# Mutations at the interface of a minibinder and a DUF6036 domain

The target was a DUF6036 domain-containing protein from Verrucomicrobiae.

Target sequence: MNQDFKELLQLFEEHEVEYMIVGGYAVIRYTQPRYTKDLDLWIRPTAGNAARVRKAFQKFGIPLIEVTEEDFASPGLQFMIGVSPNAIDFLTTIQGVNFDEAWERRLTSETSAGKLNYLSIDDLITSKRAIGRLQDLADVEEILRIHPDAEPK

Starting binder sequence: GALYVLVLLKEVNGKKTKFVFILSNLLDSNVDRVLESAGLPKNVRKKVKKGVKEREDDIEGFEPVSFDIEEADEDNPGDVYKLKVTVQRLN

Modelled complex:
Amino acid sequence: MNQDFKELLQLFEEHEVEYMIVGGYAVIRYTQPRYTKDLDLWIRPTAGNAARVRKAFQKFGIPLIEVTEEDFASPGLQFMIGVSPNAIDFLTTIQGVNFDEAWERRLTSETSAGKLNYLSIDDLITSKRAIGRLQDLADVEEILRIHPDAEPK
Amino acid sequence: GALYVLVLLKEVNGKKTKFVFILSNLLDSNVDRVLESAGLPKNVRKKVKKGVKEREDDIEGFEPVSFDIEEADEDNPGDVYKLKVTVQRLN
């Protein structure tokens, strides 16, 4: 994991930002390591959490250009910083799952970057099936090959 | 190096999404990548890229540009993309 990603995640922990890792890094958590370029973070869309995100961004040095604290408090935001090969995506909505319910099922891992929150394996499968792109369905196949008992109901 | 912000307000089937991208250049491949990550189909991305390219001199002259696109997905014509695109050079 990129050092800038680790620093941001440590700041999110310090500022008690409610987030879950989704996308490629979540797939890697349940499967075999592969290189992925982007870190995808699902942010709880509440006023209190948005204020915590803003404080963490200020300390990290992320510019808030054309995006507001209120945007992070509302569903439908995607805010991306960086350009390939390395980007960080901040999302307030993902398809097929509700944040509050997914939060209660989240996987918490202790790492060198601190305590990390991941989308659960069941919710990851649900979300990728709801998206339904070829890549997302391929990720589901790989997850189920390694974890054949992971079938969301 | 140069920095650009591209703001995309996307509406499809009544769902509104705001994307904010920070870019180091406006090369076609770089713009295409962020538009693809925003879920835009190929024909819609092509129209957005054309719109950015047509306004490149203004953007490089530090004039913020904004334009609207309404375009159906060629492969899914019921999905009509209503976009507002804003691009600004920061430095």
């Amino acid at each position: 994991m990129n050092q800038d990603f680790k620093e941001l995640l440590q700041l999110f922990e310090e500022h008690e930002v409610e987030y879950m890792i989704v996308g490629g890094y979540a797939v890697i958590r349940y499967t075999q390591p592969r290189y992925t370029k982007d870190l995808d973070l699902w942010i709880r869309p509440t006023a209190g959490n948005a204020a915590r995100v803003r404080k963490a961004f200020q300390k990290f040095g992320i510019p808030l250009i054309e995006v507001t604290e209120e945007d992070f408090a509302s569903p439908g935001l995607q805010f991306m910083i960086g350009v390939s090969p390395n980007a960080i995506d901040f999302l307030t909505t993902i398809q097929g799952v509700n944040f509050d319910e997914a939060w209660e099922r989240r996987l918490t891992s202790e790492t060198s970057a601190g305590k990390l929150n991941y989308l659960s394996i069941d919710d990851l499968i649900t979300s990728k099936r709801a998206i339904g792109r070829l890549q997302d369905l391929a990720d589901v196949e790989e997850i189920l090959r390694i974890h054949p008992d992971a079938e969301p109901k | 190096g140069a920095l650009y912000v591209l703001v995309l307000l996307k509406e499809v089937n009544g769902k509104k999404t705001k994307f904010v991208f920070i870019l180091s250049n406006l090369l076609d491949s770089n713009v295409d990548r962020v538009l693809e990550s925003a879920g835009l189909p190929k024909n819609v991305r092509k129209k957005v890229k054309k719109g950015v390219k047509e306004r490149e001199d203004d953007i490089e002259g530090f004039e913020p540009v904004s334009f609207d696109i309404e375009e159906a997905d060629e492969d899914n014509p019921g999905d009509v993309y209503k976009l507002k695109v804003t691009v600004q050079r920061l430095n």

All structures and binding effects described here were predicted by computation, not measured in a laboratory.

## Helix 1 and the preceding loop

The first mutant changed the binder's serine 24 to isoleucine, in a loop where serine had grazed the target's Val83. The modelled interaction became much weaker, and no reliable pose emerged. The loop may not have accommodated a bulky, branched side chain.

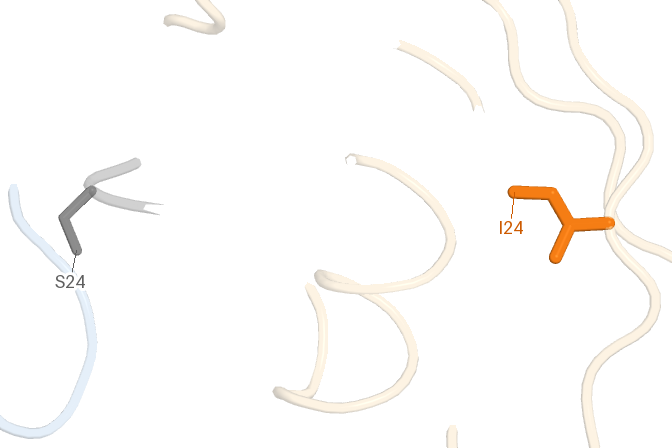
Serine 24 to isoleucine, overlaid on the earlier pose, with the old side chain gray and the new one orange; target residues, blue in close-ups, are too distant to appear. These views use one predicted model apiece and draw its polar contacts as dashes; the text follows the consensus of the predictions, so the two can differ.

The starting design remained the template, the best design so far, for the mutation of arginine 33 to glutamate. This helix 1 arginine had only brushed the target's Ser84. The charge reversal was predicted to be very harmful, leaving the placement uncertain. Repulsion from the target's nearby Asp38 was a possible cause.

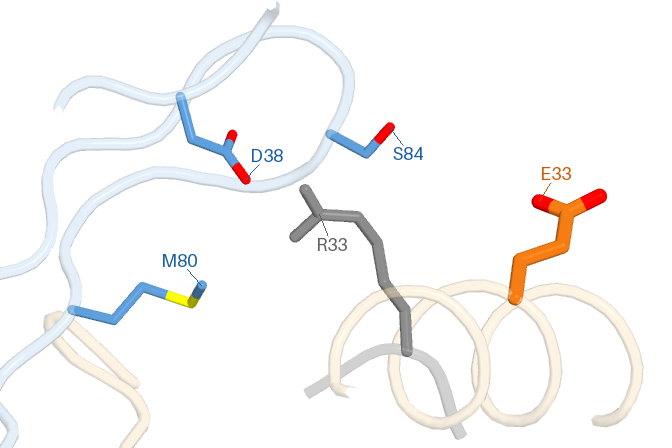
Arginine 33 to glutamate, overlaid on the template's pose, with target Asp38, Met80 and Ser84.

Next came valine 34 to tryptophan, at a helix position lightly touching the target's Met80. By the model, this mutant was far less likely to bind. It had no dependable pose, perhaps because the large indole ring could not fit where valine had sat.

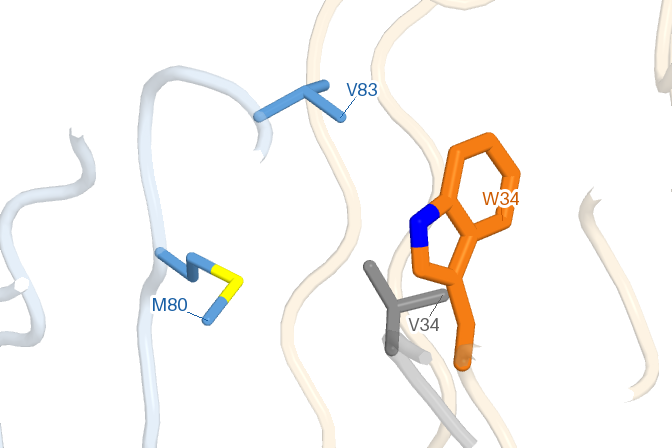
Valine 34 to tryptophan, overlaid on the template's pose, with target Met80 and Val83.

## Strand 2 and the helix alongside

Valine 20 to tyrosine altered strand 2, where valine had packed against the target's Phe79 and formed backbone hydrogen bonds with its Gln78 and Met80. The modelled interaction weakened sharply, and the binder could not be placed with confidence. Paired strands leave their side chains limited room, so the ring probably crowded the pairing.

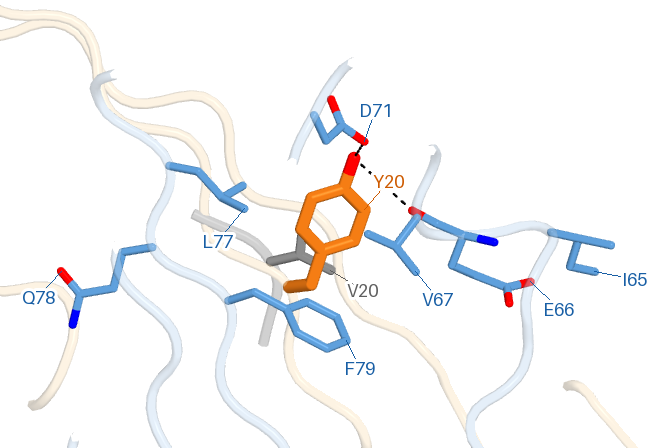
Valine 20 to tyrosine, with target Ile65, Glu66, Val67, Asp71, Leu77, Gln78 and Phe79.

Arginine 33 to aspartate revisited the marginal contact with the target's Ser84. It was predicted to do great harm and gave no trustworthy pose. The similar results with both acids suggested that negative charge, or the loss of arginine, mattered more than the replacement's length.

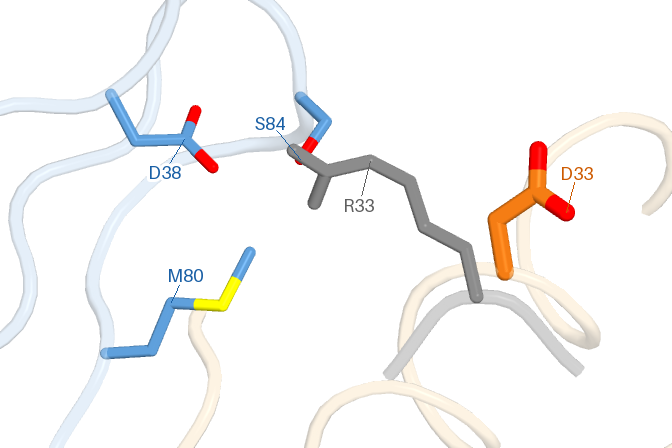
Arginine 33 to aspartate, with target Asp38, Met80 and Ser84.

Another mutant changed lysine 18 to methionine. This strand 2 lysine had packed against the target's Asp71, formed a salt bridge with it and hydrogen-bonded to the backbone of Glu66, while its own backbone paired with the target's Gly76 and Gln78. The model made binding much less likely and found no convincing arrangement. Methionine resembles lysine in shape, so the missing charged amine was the likely cause.

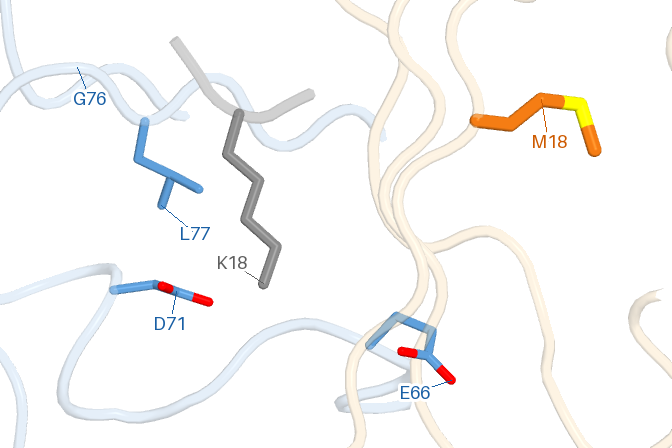
Lysine 18 to methionine, overlaid on the template's pose, with target Glu66, Asp71, Gly76 and Leu77.

Lysine 18 to leucine placed a branched hydrocarbon at the same site. The modelled interaction was far weaker than the template's, with no settled pose. Like methionine, leucine could supply neither the salt bridge nor a side-chain hydrogen bond, suggesting that hydrophobic packing was insufficient here.

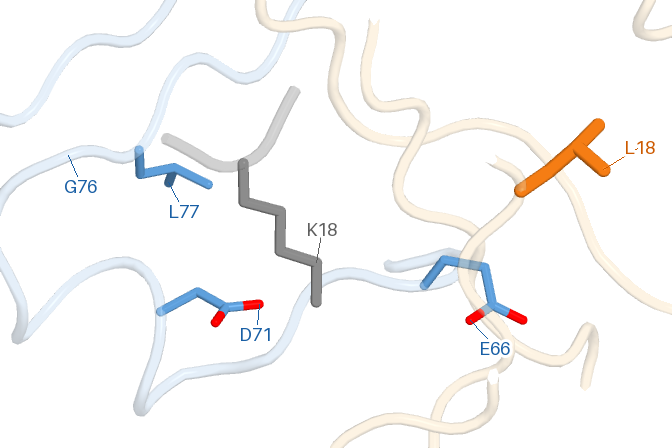
Lysine 18 to leucine, overlaid on the template's pose, with target Glu66, Asp71, Gly76 and Leu77.

Earlier in the strand, lysine 16 to glutamate replaced a residue that had just reached the target's Gly76. The mutation was predicted to be helpful, and this mutant became the template. Glu16 itself made equally little contact, but the binder's Val5 now packed against the target's Glu66, Val34 packed against Met80, and Ile22 gained backbone hydrogen bonding with Met80. The altered charge may have let the strand settle more closely, although the local contacts did not show how.

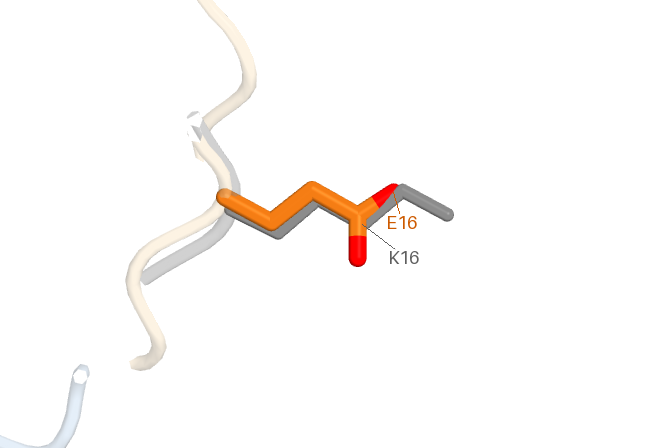
Lysine 16 to glutamate, with no target residue close enough to be drawn.

## The periphery of the interface

On the Glu16 template, glutamate 36 to aspartate shortened a helix 1 residue that had skimmed the target's Arg133. Despite the conserved charge, the modelled interaction grew much weaker and the pose became uncertain. So faint a contact hardly explained this, though aspartate's lower helix propensity may have contributed.

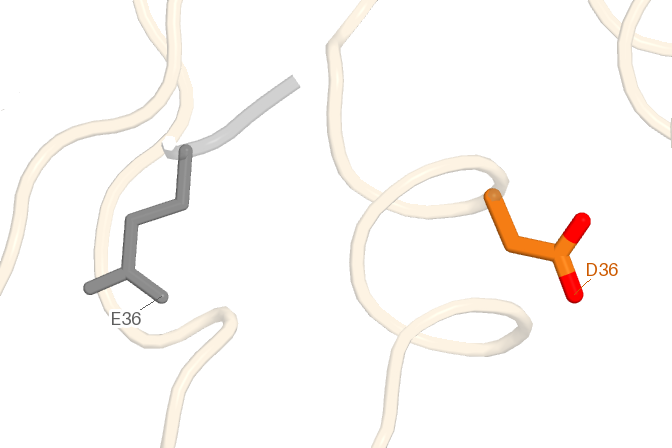
Glutamate 36 to aspartate, overlaid on the template's pose, with no target residue in range.

Serine 24 to leucine returned to the loop residue bordering the target's Val83. The mutant was far less likely to bind, according to the model, and lacked a reliable pose. Leucine branches farther from the backbone than isoleucine, so bulk or loss of the hydroxyl seemed the shared problem.

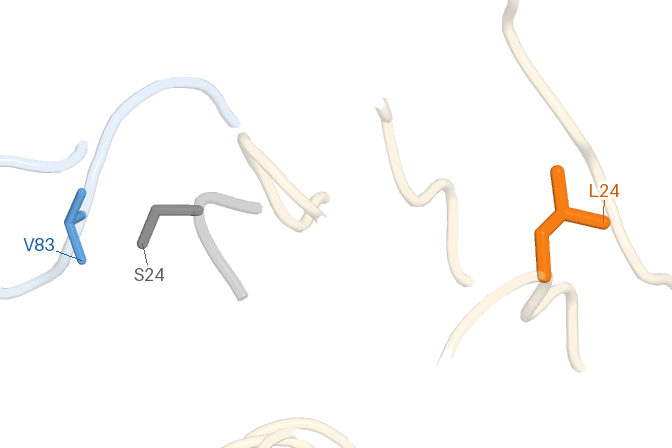
Serine 24 to leucine, overlaid on the template's pose, with target Val83.

The adjacent mutation, asparagine 25 to glycine, removed a side chain with no persistent target contact. It was predicted to be highly harmful, and no clear pose resulted. Interface contacts offered no explanation, but glycine may have loosened the loop following strand 2.

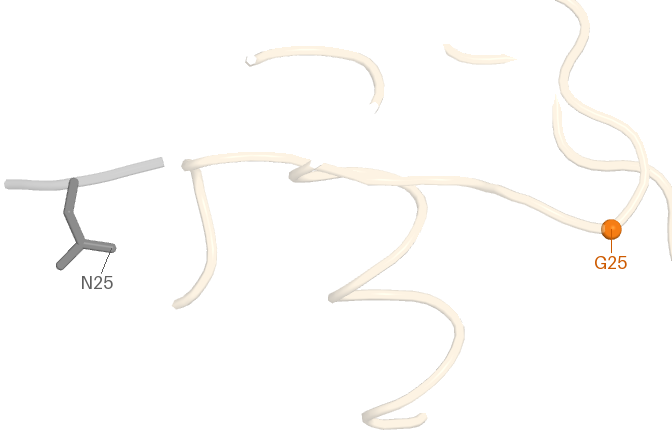
Asparagine 25 to glycine, overlaid on the template's pose, with no target residue in range.

Serine 37 to aspartate added a charge to helix 1, where serine had grazed the target's Gln78. The mutation was predicted to be harmless but offered no clear gain, so the template was retained. Asp37 lightly touched the target's Gln78 and Met80, apparently too loosely to matter.

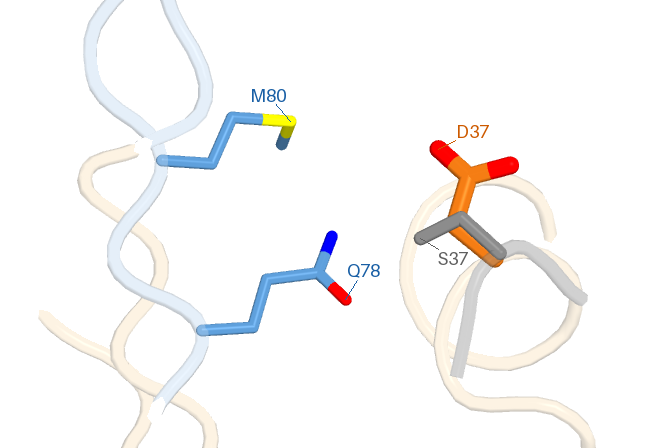
Serine 37 to aspartate, with target Gln78 and Met80.

## Positions facing the target's loops

In strand 4, threonine 86 to arginine replaced a residue that had made no lasting contact with the target. The modelled interaction became stronger, and the mutation joined Glu16 in the template. Arg86 formed a salt bridge with the target's Glu66, and the binder's Ile22 gained packing against Phe79, while the binder's Gln88 lost a hydrogen bond to Glu66. Arginine's reach and charge probably made it the better partner for that carboxylate.

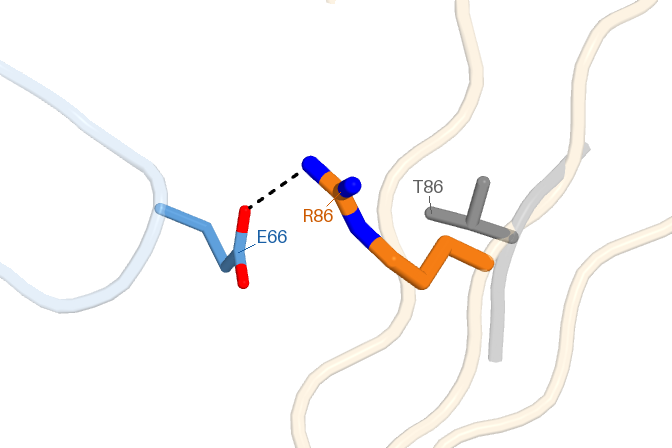
Threonine 86 to arginine, with target Glu66.

Threonine 17 to glutamate changed a strand 2 residue that had scarcely met the target's Gly76. By the model, this mutant was far more likely to bind, and it became the template. Glu17 packed against Gly76, while the binder's Phe21 gained packing against the target's Gln78, and Ile22 against Ile65. No new salt bridge appeared, so the benefit may have come from the longer side chain and closer seating of the strand.

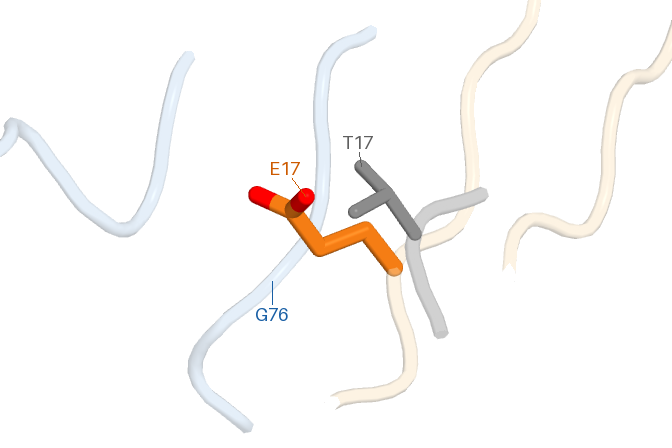
Threonine 17 to glutamate, with target Gly76.

Serine 24 to leucine was then tested on this template, in which serine still brushed the target's Val83. The prediction was again one of severe harm, without a dependable pose. Gains elsewhere evidently did not offset the loop's apparent need for a small or polar residue.

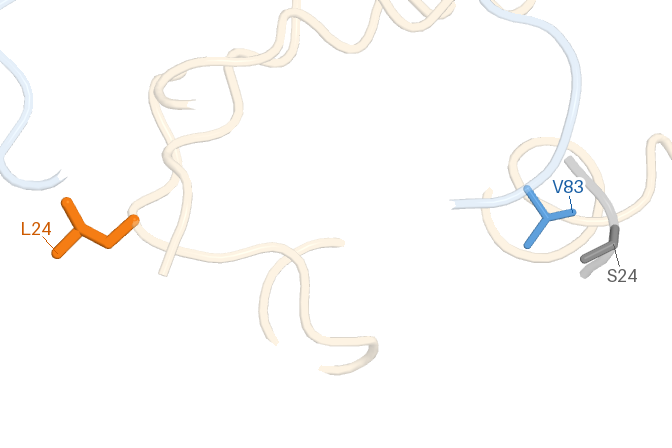
Serine 24 to leucine, overlaid on the updated template's pose, with target Val83.

Leucine 90 to tyrosine enlarged a loop residue that had packed against the target's Ile65. The modelled interaction weakened greatly, and the mutation was not kept. Yet Tyr90 retained that packing and added a hydrogen bond to the target's Glu66. These contacts did not explain the result, showing that an extra hydrogen bond need not improve a design.

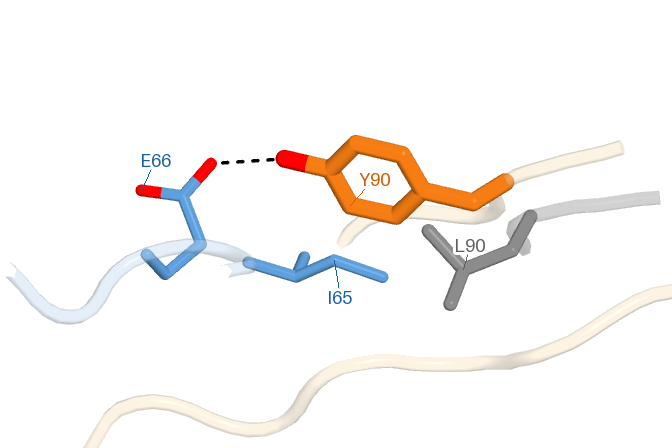
Leucine 90 to tyrosine, with target Ile65 and Glu66.

## The interface as a whole

The best design combined lysine 16 to glutamate, threonine 17 to glutamate and threonine 86 to arginine. Its modelled interaction was far stronger than that of the starting design, and its interface was predicted with confidence.

Final binder sequence: GALYVLVLLKEVNGKEEKFVFILSNLLDSNVDRVLESAGLPKNVRKKVKKGVKEREDDIEGFEPVSFDIEEADEDNPGDVYKLKVRVQRLN

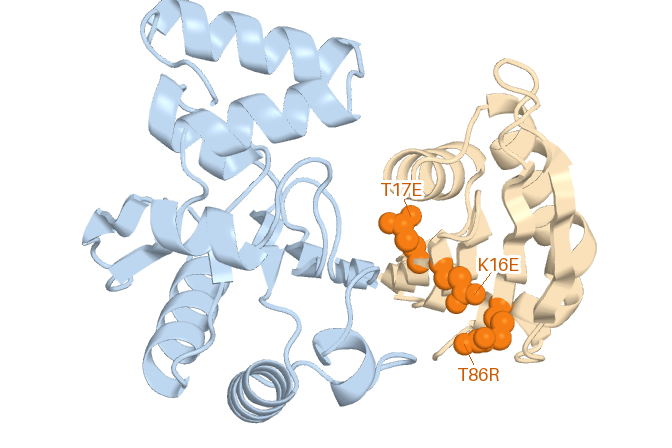
The final complex, with the target pale blue, the binder pale orange and the mutated side chains as orange spheres.

The predictions favored a binder whose strand 2 paired, through the backbones of Lys18, Val20 and Ile22, with the target's Gly76, Gln78 and Met80. Hydrophobic side chains surrounded this pairing: Val20 met the target's Phe79, Phe21 and Val34 met Met80, Ile22 met Ile65 and Ile81, and Val5 and Leu90 also covered Ile65. Positive charges suited the target's acids, with Lys18 facing Asp71 and Arg86 facing Glu66, while glutamate was preferred at binder positions 16 and 17, near the target's Gly76.

The predictions disfavored large aromatic replacements at binder positions 20, 34 and 90, hydrophobic replacements for Lys18 or Ser24, and acids in place of Arg33. They also favored keeping Asn25 over glycine and Glu36 over aspartate, so a residue with little target contact was not necessarily free to change.